The target is a eukaryotic protein containing a ubiquitin-like domain, and the sequence used here may represent that domain alone. The binding site spans a face of its β-sheet, the adjoining loops and the C-terminal tail.

Target sequence: MMIKVKTLTGKETEIDFDPTDTIDRIKERIEEKEGIPPPQQRLIYLGKQLADDKTAREFNIEDGSVLHLVLALRGGI

The starting design is a helical minibinder of 86 residues: SPGFTPEQRLIEVMARRMFRMFKEGEISPETVKMILYIMMEDFDVLSFLLVFNIAFDEYKKVLSEKKIREVERAFREALERWRASQ

Structure prediction before any mutation:
């Protein structure tokens, strides 16, 4: 399955994943492509912020879904 | 913008892109609310409020009255949520 991740700075990235992947695992795949540590990542899908310990399936993320990534300047504290 | 800190410049870039996506129908008012809430959490809130209001005043010139009211509601709800989390 593939998703498109859009940032508020204009970057777009495609991420491969499985529906059983946790959101934390998706953030790790984003780190692999973009170098952004997962604690600095805030993911939004259909108006909901995605919790790290839930799966893509739990949020009804499908092939071709568009997620919005908001980067935290203060990091993952 | 002249006189902005690096943090305020980043807020400006993010807010302008959010408003453009909203104007073009790419994101819903619920997504706007969540973006605003996250920005209030992650940035200095006074810097965010300053820069957001400047960007919003600019975009009011090109947004429909309905979309202006939707942003105002999203902002109010995000601020209420942020205050409750303090």
């Amino acid at each position: 399955m593939m998703i498109k991740v859009k940032t508020l700075t204009g970057k777009e990235t495609e991420i491969d994943f499985d529906p059983t992947d946790t959101i934390d695992r998706i953030k790790e795949r984003i780190e692999e492509k973009e170098g952004i540590p997962p604690p600095q990542q805030r993911l939004i899908y259909l108006g909901k912020q995605l919790a790290d310990d839930k799966t893509a399936r739990e949020f009804n993320i499908e092939d071709g879904s568009v997620l919005h990534l908001v980067l935290a300047l203060r990091g993952g504290i | 913008s002249p006189g902005f800190t690096p943090e305020q410049r980043l807020i400006e870039v993010m807010a302008r892109r959010m408003f453009r996506m909203f104007k073009e129908g790419e994101i819903s008012p619920e997504t706007v609310k969540m973006i605003l809430y996250i920005m209030m959490e992650d940035f200095d809130v006074l810097s965010f409020l300053l820069v957001f209001n400047i960007a919003f005043d600019e975009y009011k010139k090109v947004l429909s009255e309905k979309k202006i009211r939707e942003v105002e509601r999203a902002f109010r709800e995000a601020l209420e949520r942020w205050r409750a989390s303090q």

In the starting complex, helix 1 of the binder meets the target's Leu8 to Gly10 loop and Leu73 of its tail. Helix 2 lies across target Ile44 and Val70, running from Gly47 to Arg42, and the loop between these helices reaches target Lys6 and His68. Each design below carries one substitution and is compared with the baseline, the highest-ranked design up to that point. All structures and binding effects are model predictions, and experiments might show something different.

## Design 1: I35W

The substitution I35W greatly reduces predicted binding. In the baseline, Ile35 on binder helix 2 rests against target Leu8. With tryptophan, the binder cannot be placed reliably on the target, so there are no new contacts to interpret. The indole ring is plausibly too large for the space that isoleucine occupies.

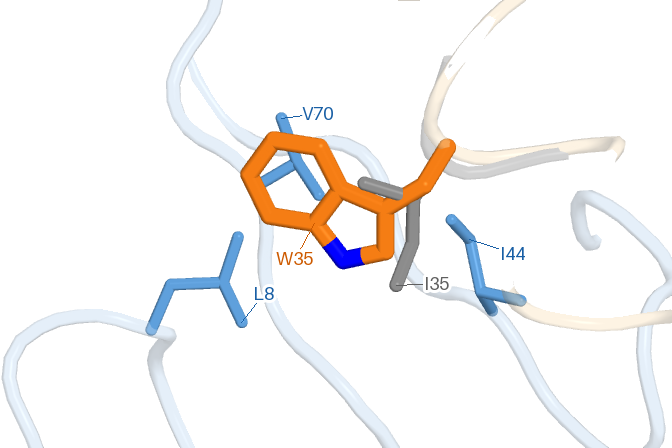
I35W, with the old side chain in gray, the new one in orange and target Leu8, Ile44 and Val70 in blue. In every panel, a dashed line is a polar contact in that particular model; the description keeps to bonds found in a majority of the models.

## Design 2: T31Q

With T31Q, the design ranks far lower than the baseline. Binder Thr31, on helix 2, forms a hydrogen bond to the backbone of target Gly47, whereas the glutamine variant yields no dependable complex. Glutamine can also form hydrogen bonds, but its greater length probably carries the polar group beyond this partner.

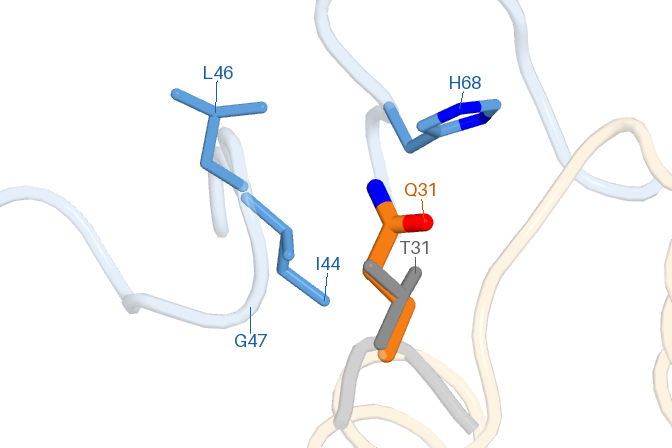
T31Q beside target Ile44, Leu46, Gly47 and His68.

## Design 3: V13I

Predicted binding is essentially unchanged by V13I. Val13 on binder helix 1 lies against target Thr9, while isoleucine only grazes Thr9 and Leu8. The added carbon appears to find little useful surface, and the baseline keeps valine.

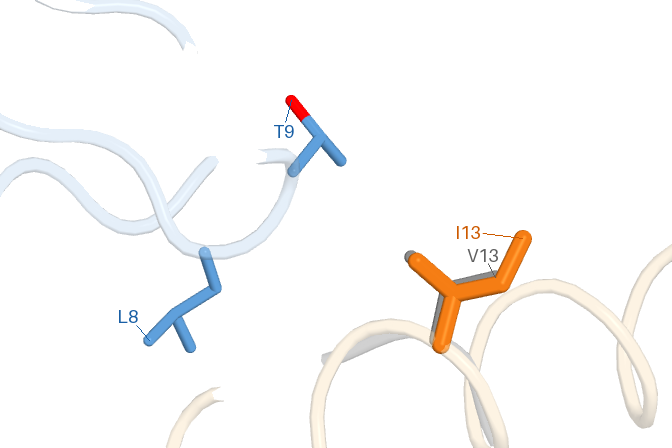
V13I with target Leu8 and Thr9.

## Design 4: R17S

The R17S design ranks about level with the baseline and is not carried forward. Arg17 on binder helix 1 stretches along target Leu8, Thr9 and Gly10. Serine retains only the contact with Leu8, but adds a hydrogen bond to that residue's backbone. The new bond may roughly compensate for the surface given up.

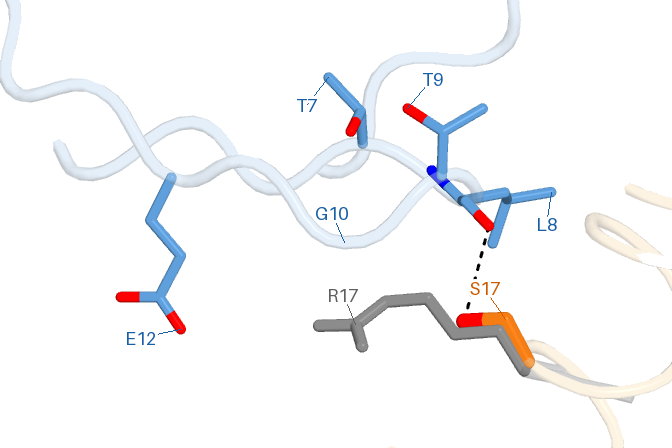
R17S near target Leu8, Thr9 and Gly10.

## Design 5: M14V

M14V sharply reduces predicted binding. At this position on binder helix 1, both methionine and valine contact target Leu8. Elsewhere, however, binder Val13, Arg17 and Met34 lose their respective contacts with target Thr9, Gly10 and Gln49. A short, β-branched residue may be unable to meet Leu8 without shifting the binder.

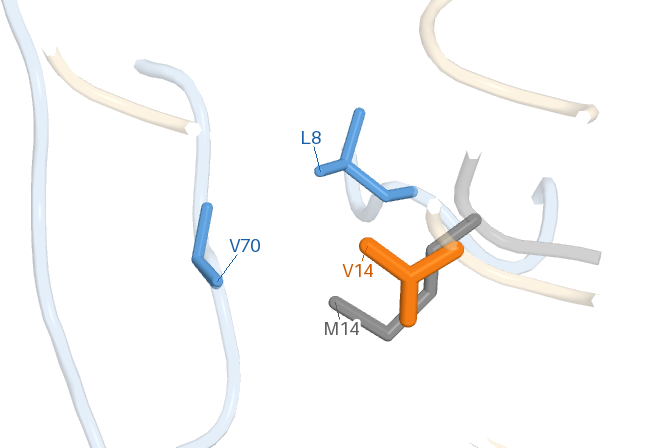
M14V with target Leu8 and Val70.

## Design 6: T31S

The design carrying T31S ranks far lower. Serine preserves the hydrogen bond to the backbone of target Gly47, yet binder Val13 separates from target Thr9, and binder Met34 from target Gln49. The hydroxyl alone is therefore insufficient in the model. Threonine's methyl group may orient it or help to seat helix 2.

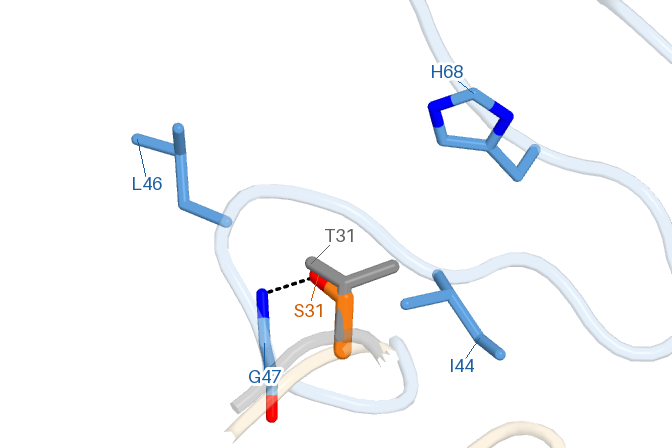
T31S and the target surface around Gly47, including Ile44 and His68.

## Design 7: M14F

Under M14F, predicted binding is strongly reduced. Phenylalanine touches target Leu8 as methionine does, but gains no further partner, and binder Val13 loses contact with target Thr9. Together with the valine result, this suggests that hydrophobicity is not enough here and that a flexible, unbranched chain fits better.

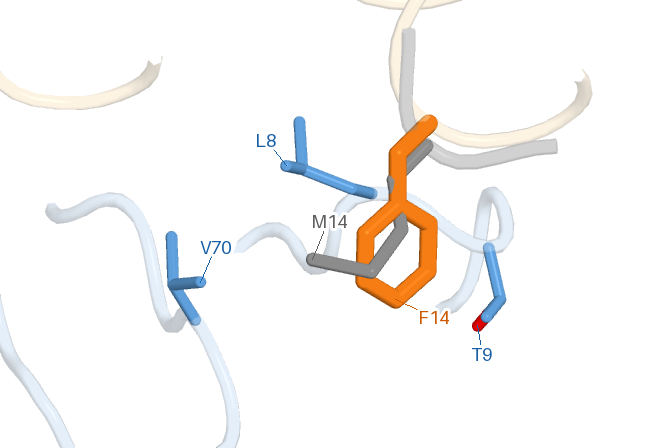
M14F beside target Leu8, Thr9 and Val70.

## Design 8: T31V

T31V places the design far lower in the ranking. Valine has nearly the shape of threonine but lacks the hydroxyl that bonds to the backbone of target Gly47. No reliable binding arrangement emerges, so the cause must be inferred, but the close match in shape points to the missing hydrogen bond.

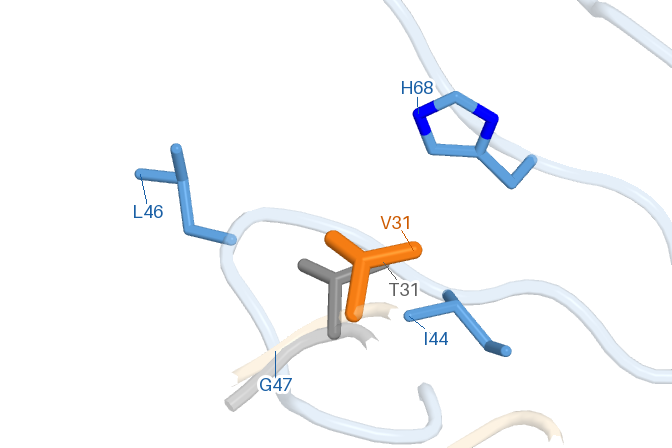
T31V near target Leu46 and Gly47, with Ile44 and His68 also drawn.

## Design 9: T31L

Predicted binding is greatly reduced with T31L. Leucine is bulkier than threonine, its side chain cannot hydrogen-bond to target Gly47, and the binder's placement becomes uncertain. The four replacements of binder Thr31 together suggest a need for both a hydroxyl and a compact, branched shape.

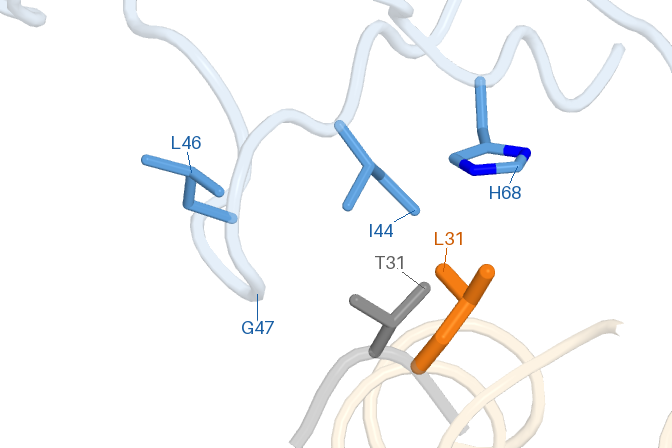
T31L with target Ile44, Leu46, Gly47 and His68.

## Design 10: L10V

The L10V design ranks much lower than the baseline. Leu10 on binder helix 1 sits against Leu73 in the target's tail, which the shorter valine scarcely reaches. The contact between binder Val13 and target Thr9 also disappears. Leucine's length seems necessary to maintain this hydrophobic pairing with the tail.

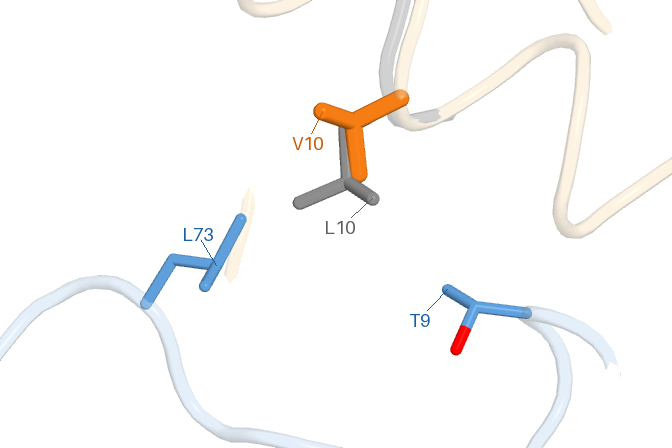
L10V with target Thr9 and Leu73.

## Design 11: L10H

L10H reduces predicted binding by a large margin. Histidine keeps the contact with target Leu73, and binder Glu7 gains a salt bridge to target Arg74, although binder Val13 loses target Thr9. A polar ring is probably a poorer partner for Leu73 than leucine is, and the added charge pair does not make up the difference.

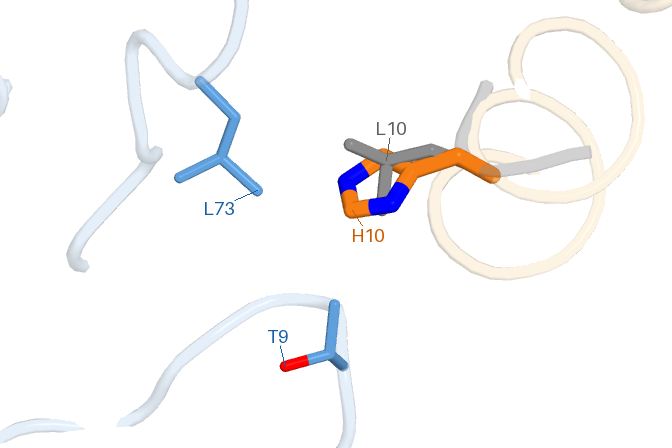
L10H shown alongside target Leu73 and Thr9.

## Design 12: D42F

With D42F, the design ranks lower. Binder Asp42, at the end of helix 2, forms a salt bridge with target Arg42 and touches Ala72. Phenylalanine spreads over target Arg42, Val70, Leu71 and Ala72 but cannot pair with the charge. Binder Met34 also loses target Gln49, and binder Phe43 loses target Leu73. The broader nonpolar contact apparently fails to repay these losses.

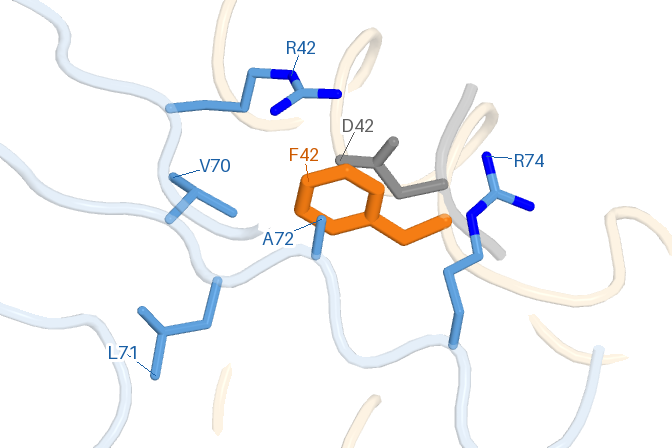
D42F among target Arg42, Val70, Leu71, Ala72 and Arg74.

## Design 13: M14W

The substitution M14W leaves predicted binding much reduced. Whereas methionine contacts only target Leu8, tryptophan also reaches Val70, Leu71 and Leu73. Binder Glu7 gains a salt bridge to target Arg74, while binder Val13 parts from target Thr9. These contacts do not by themselves explain the outcome, although a rigid ring may be hard to accommodate, as with phenylalanine.

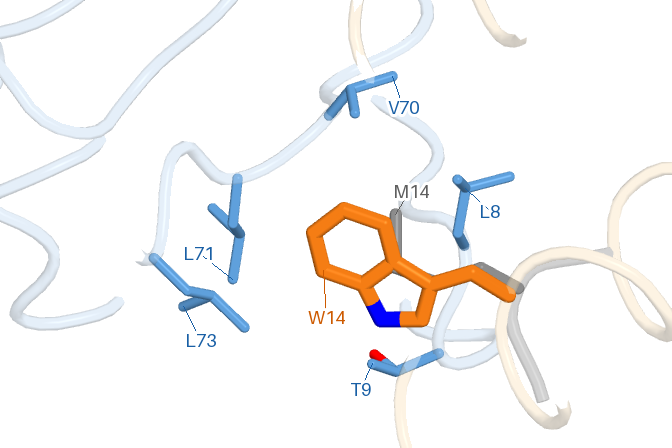
M14W with target Leu8, Thr9, Val70, Leu71 and Leu73.

## Design 14: E7H

E7H leaves predicted binding about unchanged. Glu7 on binder helix 1 lies against target Leu73, and histidine makes only a marginal contact there. Neither that packing nor the negative charge seems to contribute much. The starting design remains the baseline.

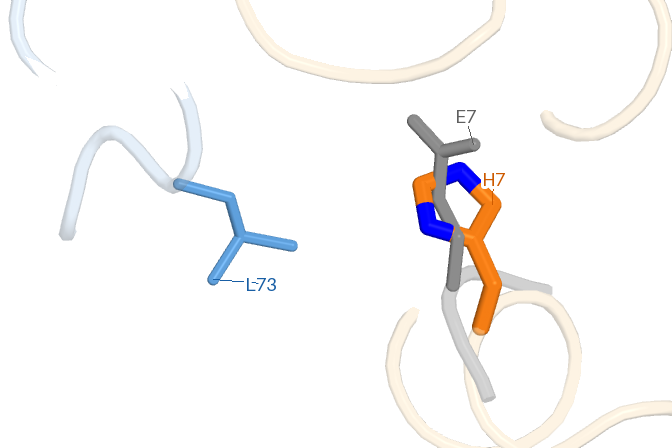
E7H beside target Leu73.

## Design 15: R17N

With R17N, predicted binding is greatly improved, and this design becomes the baseline. Asparagine gives up arginine's contacts with target Thr9 and Gly10, stays against Leu8 and forms a hydrogen bond to the Leu8 backbone. Serine makes the same kinds of contact without a gain, so the presence of the bond is not a full explanation. The amide may reach the backbone with better geometry, or fill the space beside the loop more completely.

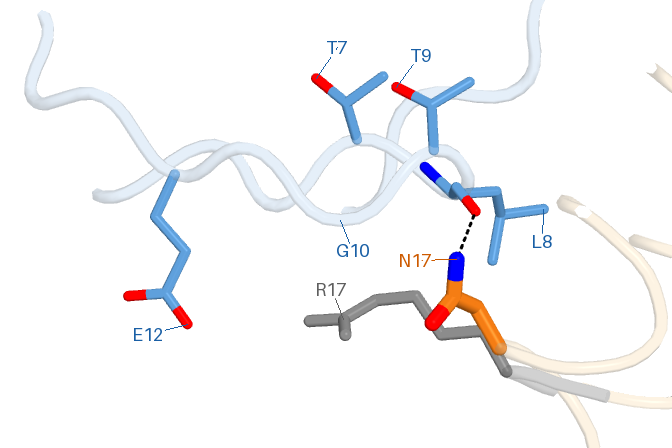
R17N near target Thr7, Leu8, Thr9 and Gly10.

## Design 16: M14Q

Added to the R17N baseline, M14Q ranks higher and is carried forward. Glutamine preserves methionine's contact with target Leu8, and it also touches Leu71 and hydrogen-bonds to that residue's backbone. Elsewhere, binder Met21 now meets target Leu8 and His68, and binder Met34 reaches target Lys48.

Glutamine resembles methionine in length and flexibility, so it probably fits where valine and the aromatic residues do not, while its amide satisfies a backbone group. It is tested only alongside binder Asn17, and its effect without that neighbor is unknown.

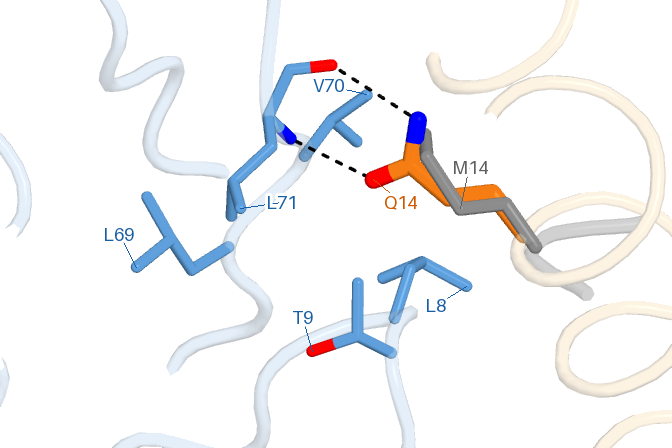
M14Q with target Leu8, Val70 and Leu71 among the residues drawn.

## Design 17: D44N

Against the baseline carrying R17N and M14Q, D44N leaves predicted binding effectively unchanged. Binder position 44 lies in the loop after helix 2, where neither aspartate nor asparagine makes a persistent contact with the target. Binder Phe43 loses its contact with target Leu73 at no evident cost. The baseline retains aspartate.

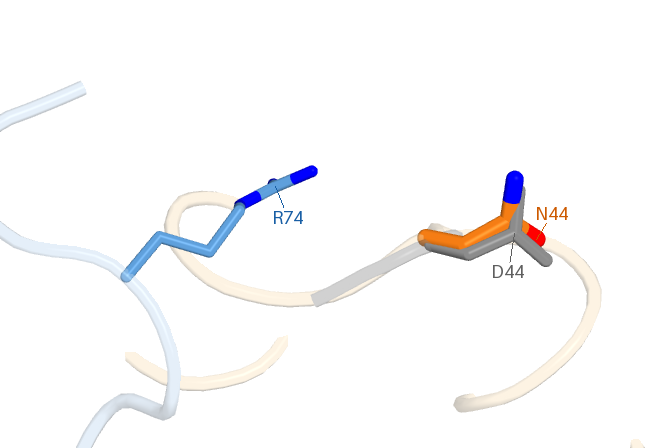
D44N with target Arg74.

## Design 18: L50K

The L50K design ranks about the same as the baseline and is not adopted. Position 50 belongs to binder helix 3, and neither leucine nor lysine engages the target consistently, which probably explains the tolerance. Binder Met34 loses a contact with target Gly47, and a backbone hydrogen bond from binder Asp42 to target Arg74 disappears, with little apparent consequence.

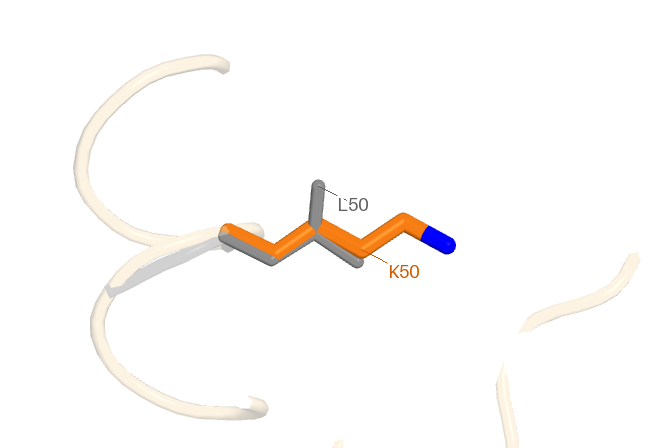
L50K, with no target residue near enough to be drawn.

## The final design and the target's preferences

The best design overall is design 16, which combines R17N and M14Q: SPGFTPEQRLIEVQARNMFRMFKEGEISPETVKMILYIMMEDFDVLSFLLVFNIAFDEYKKVLSEKKIREVERAFREALERWRASQ

It ranks far higher than the starting design, and its interface is predicted with confidence.

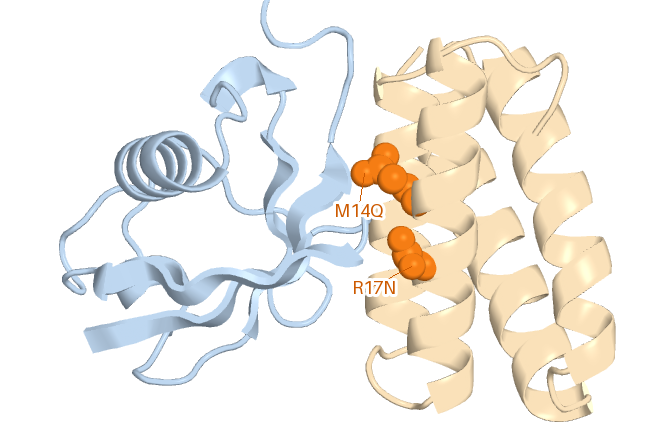
The final complex, with the target in pale blue, the binder in pale orange and the substituted side chains Gln14 and Asn17 as orange spheres.

The predictions favor a binder that covers the target's hydrophobic patch of Leu8, Ile44 and Val70 with moderately sized nonpolar side chains, here Met21, Met34, Ile35 and Ile38. They also favor leucine at binder position 10, against target Leu73. Salt bridges flank this surface. Binder Asp42 pairs with target Arg42 and is preferred to phenylalanine, while binder Glu26 pairs with target Lys6, although no substitution tests its contribution.

Around the patch, the predictions favor polar side chains of the right length to hydrogen-bond with the target's backbone: binder Gln14 to Leu71, Asn17 to Leu8 and Thr31 to Gly47. Shape appears to matter as much as the bond, since serine forms it at positions 17 and 31 without matching the preferred residue. Binder positions 7, 13, 44 and 50 each tolerate the one substitution tried.

The changes to avoid, according to these predictions, are aromatic rings or valine at binder position 14, tryptophan at 35, a shorter or polar residue at 10, and replacement of Thr31. Touching more of the target does not by itself improve predicted binding, which appears to depend on side chains that fit the available space and complement the groups they meet.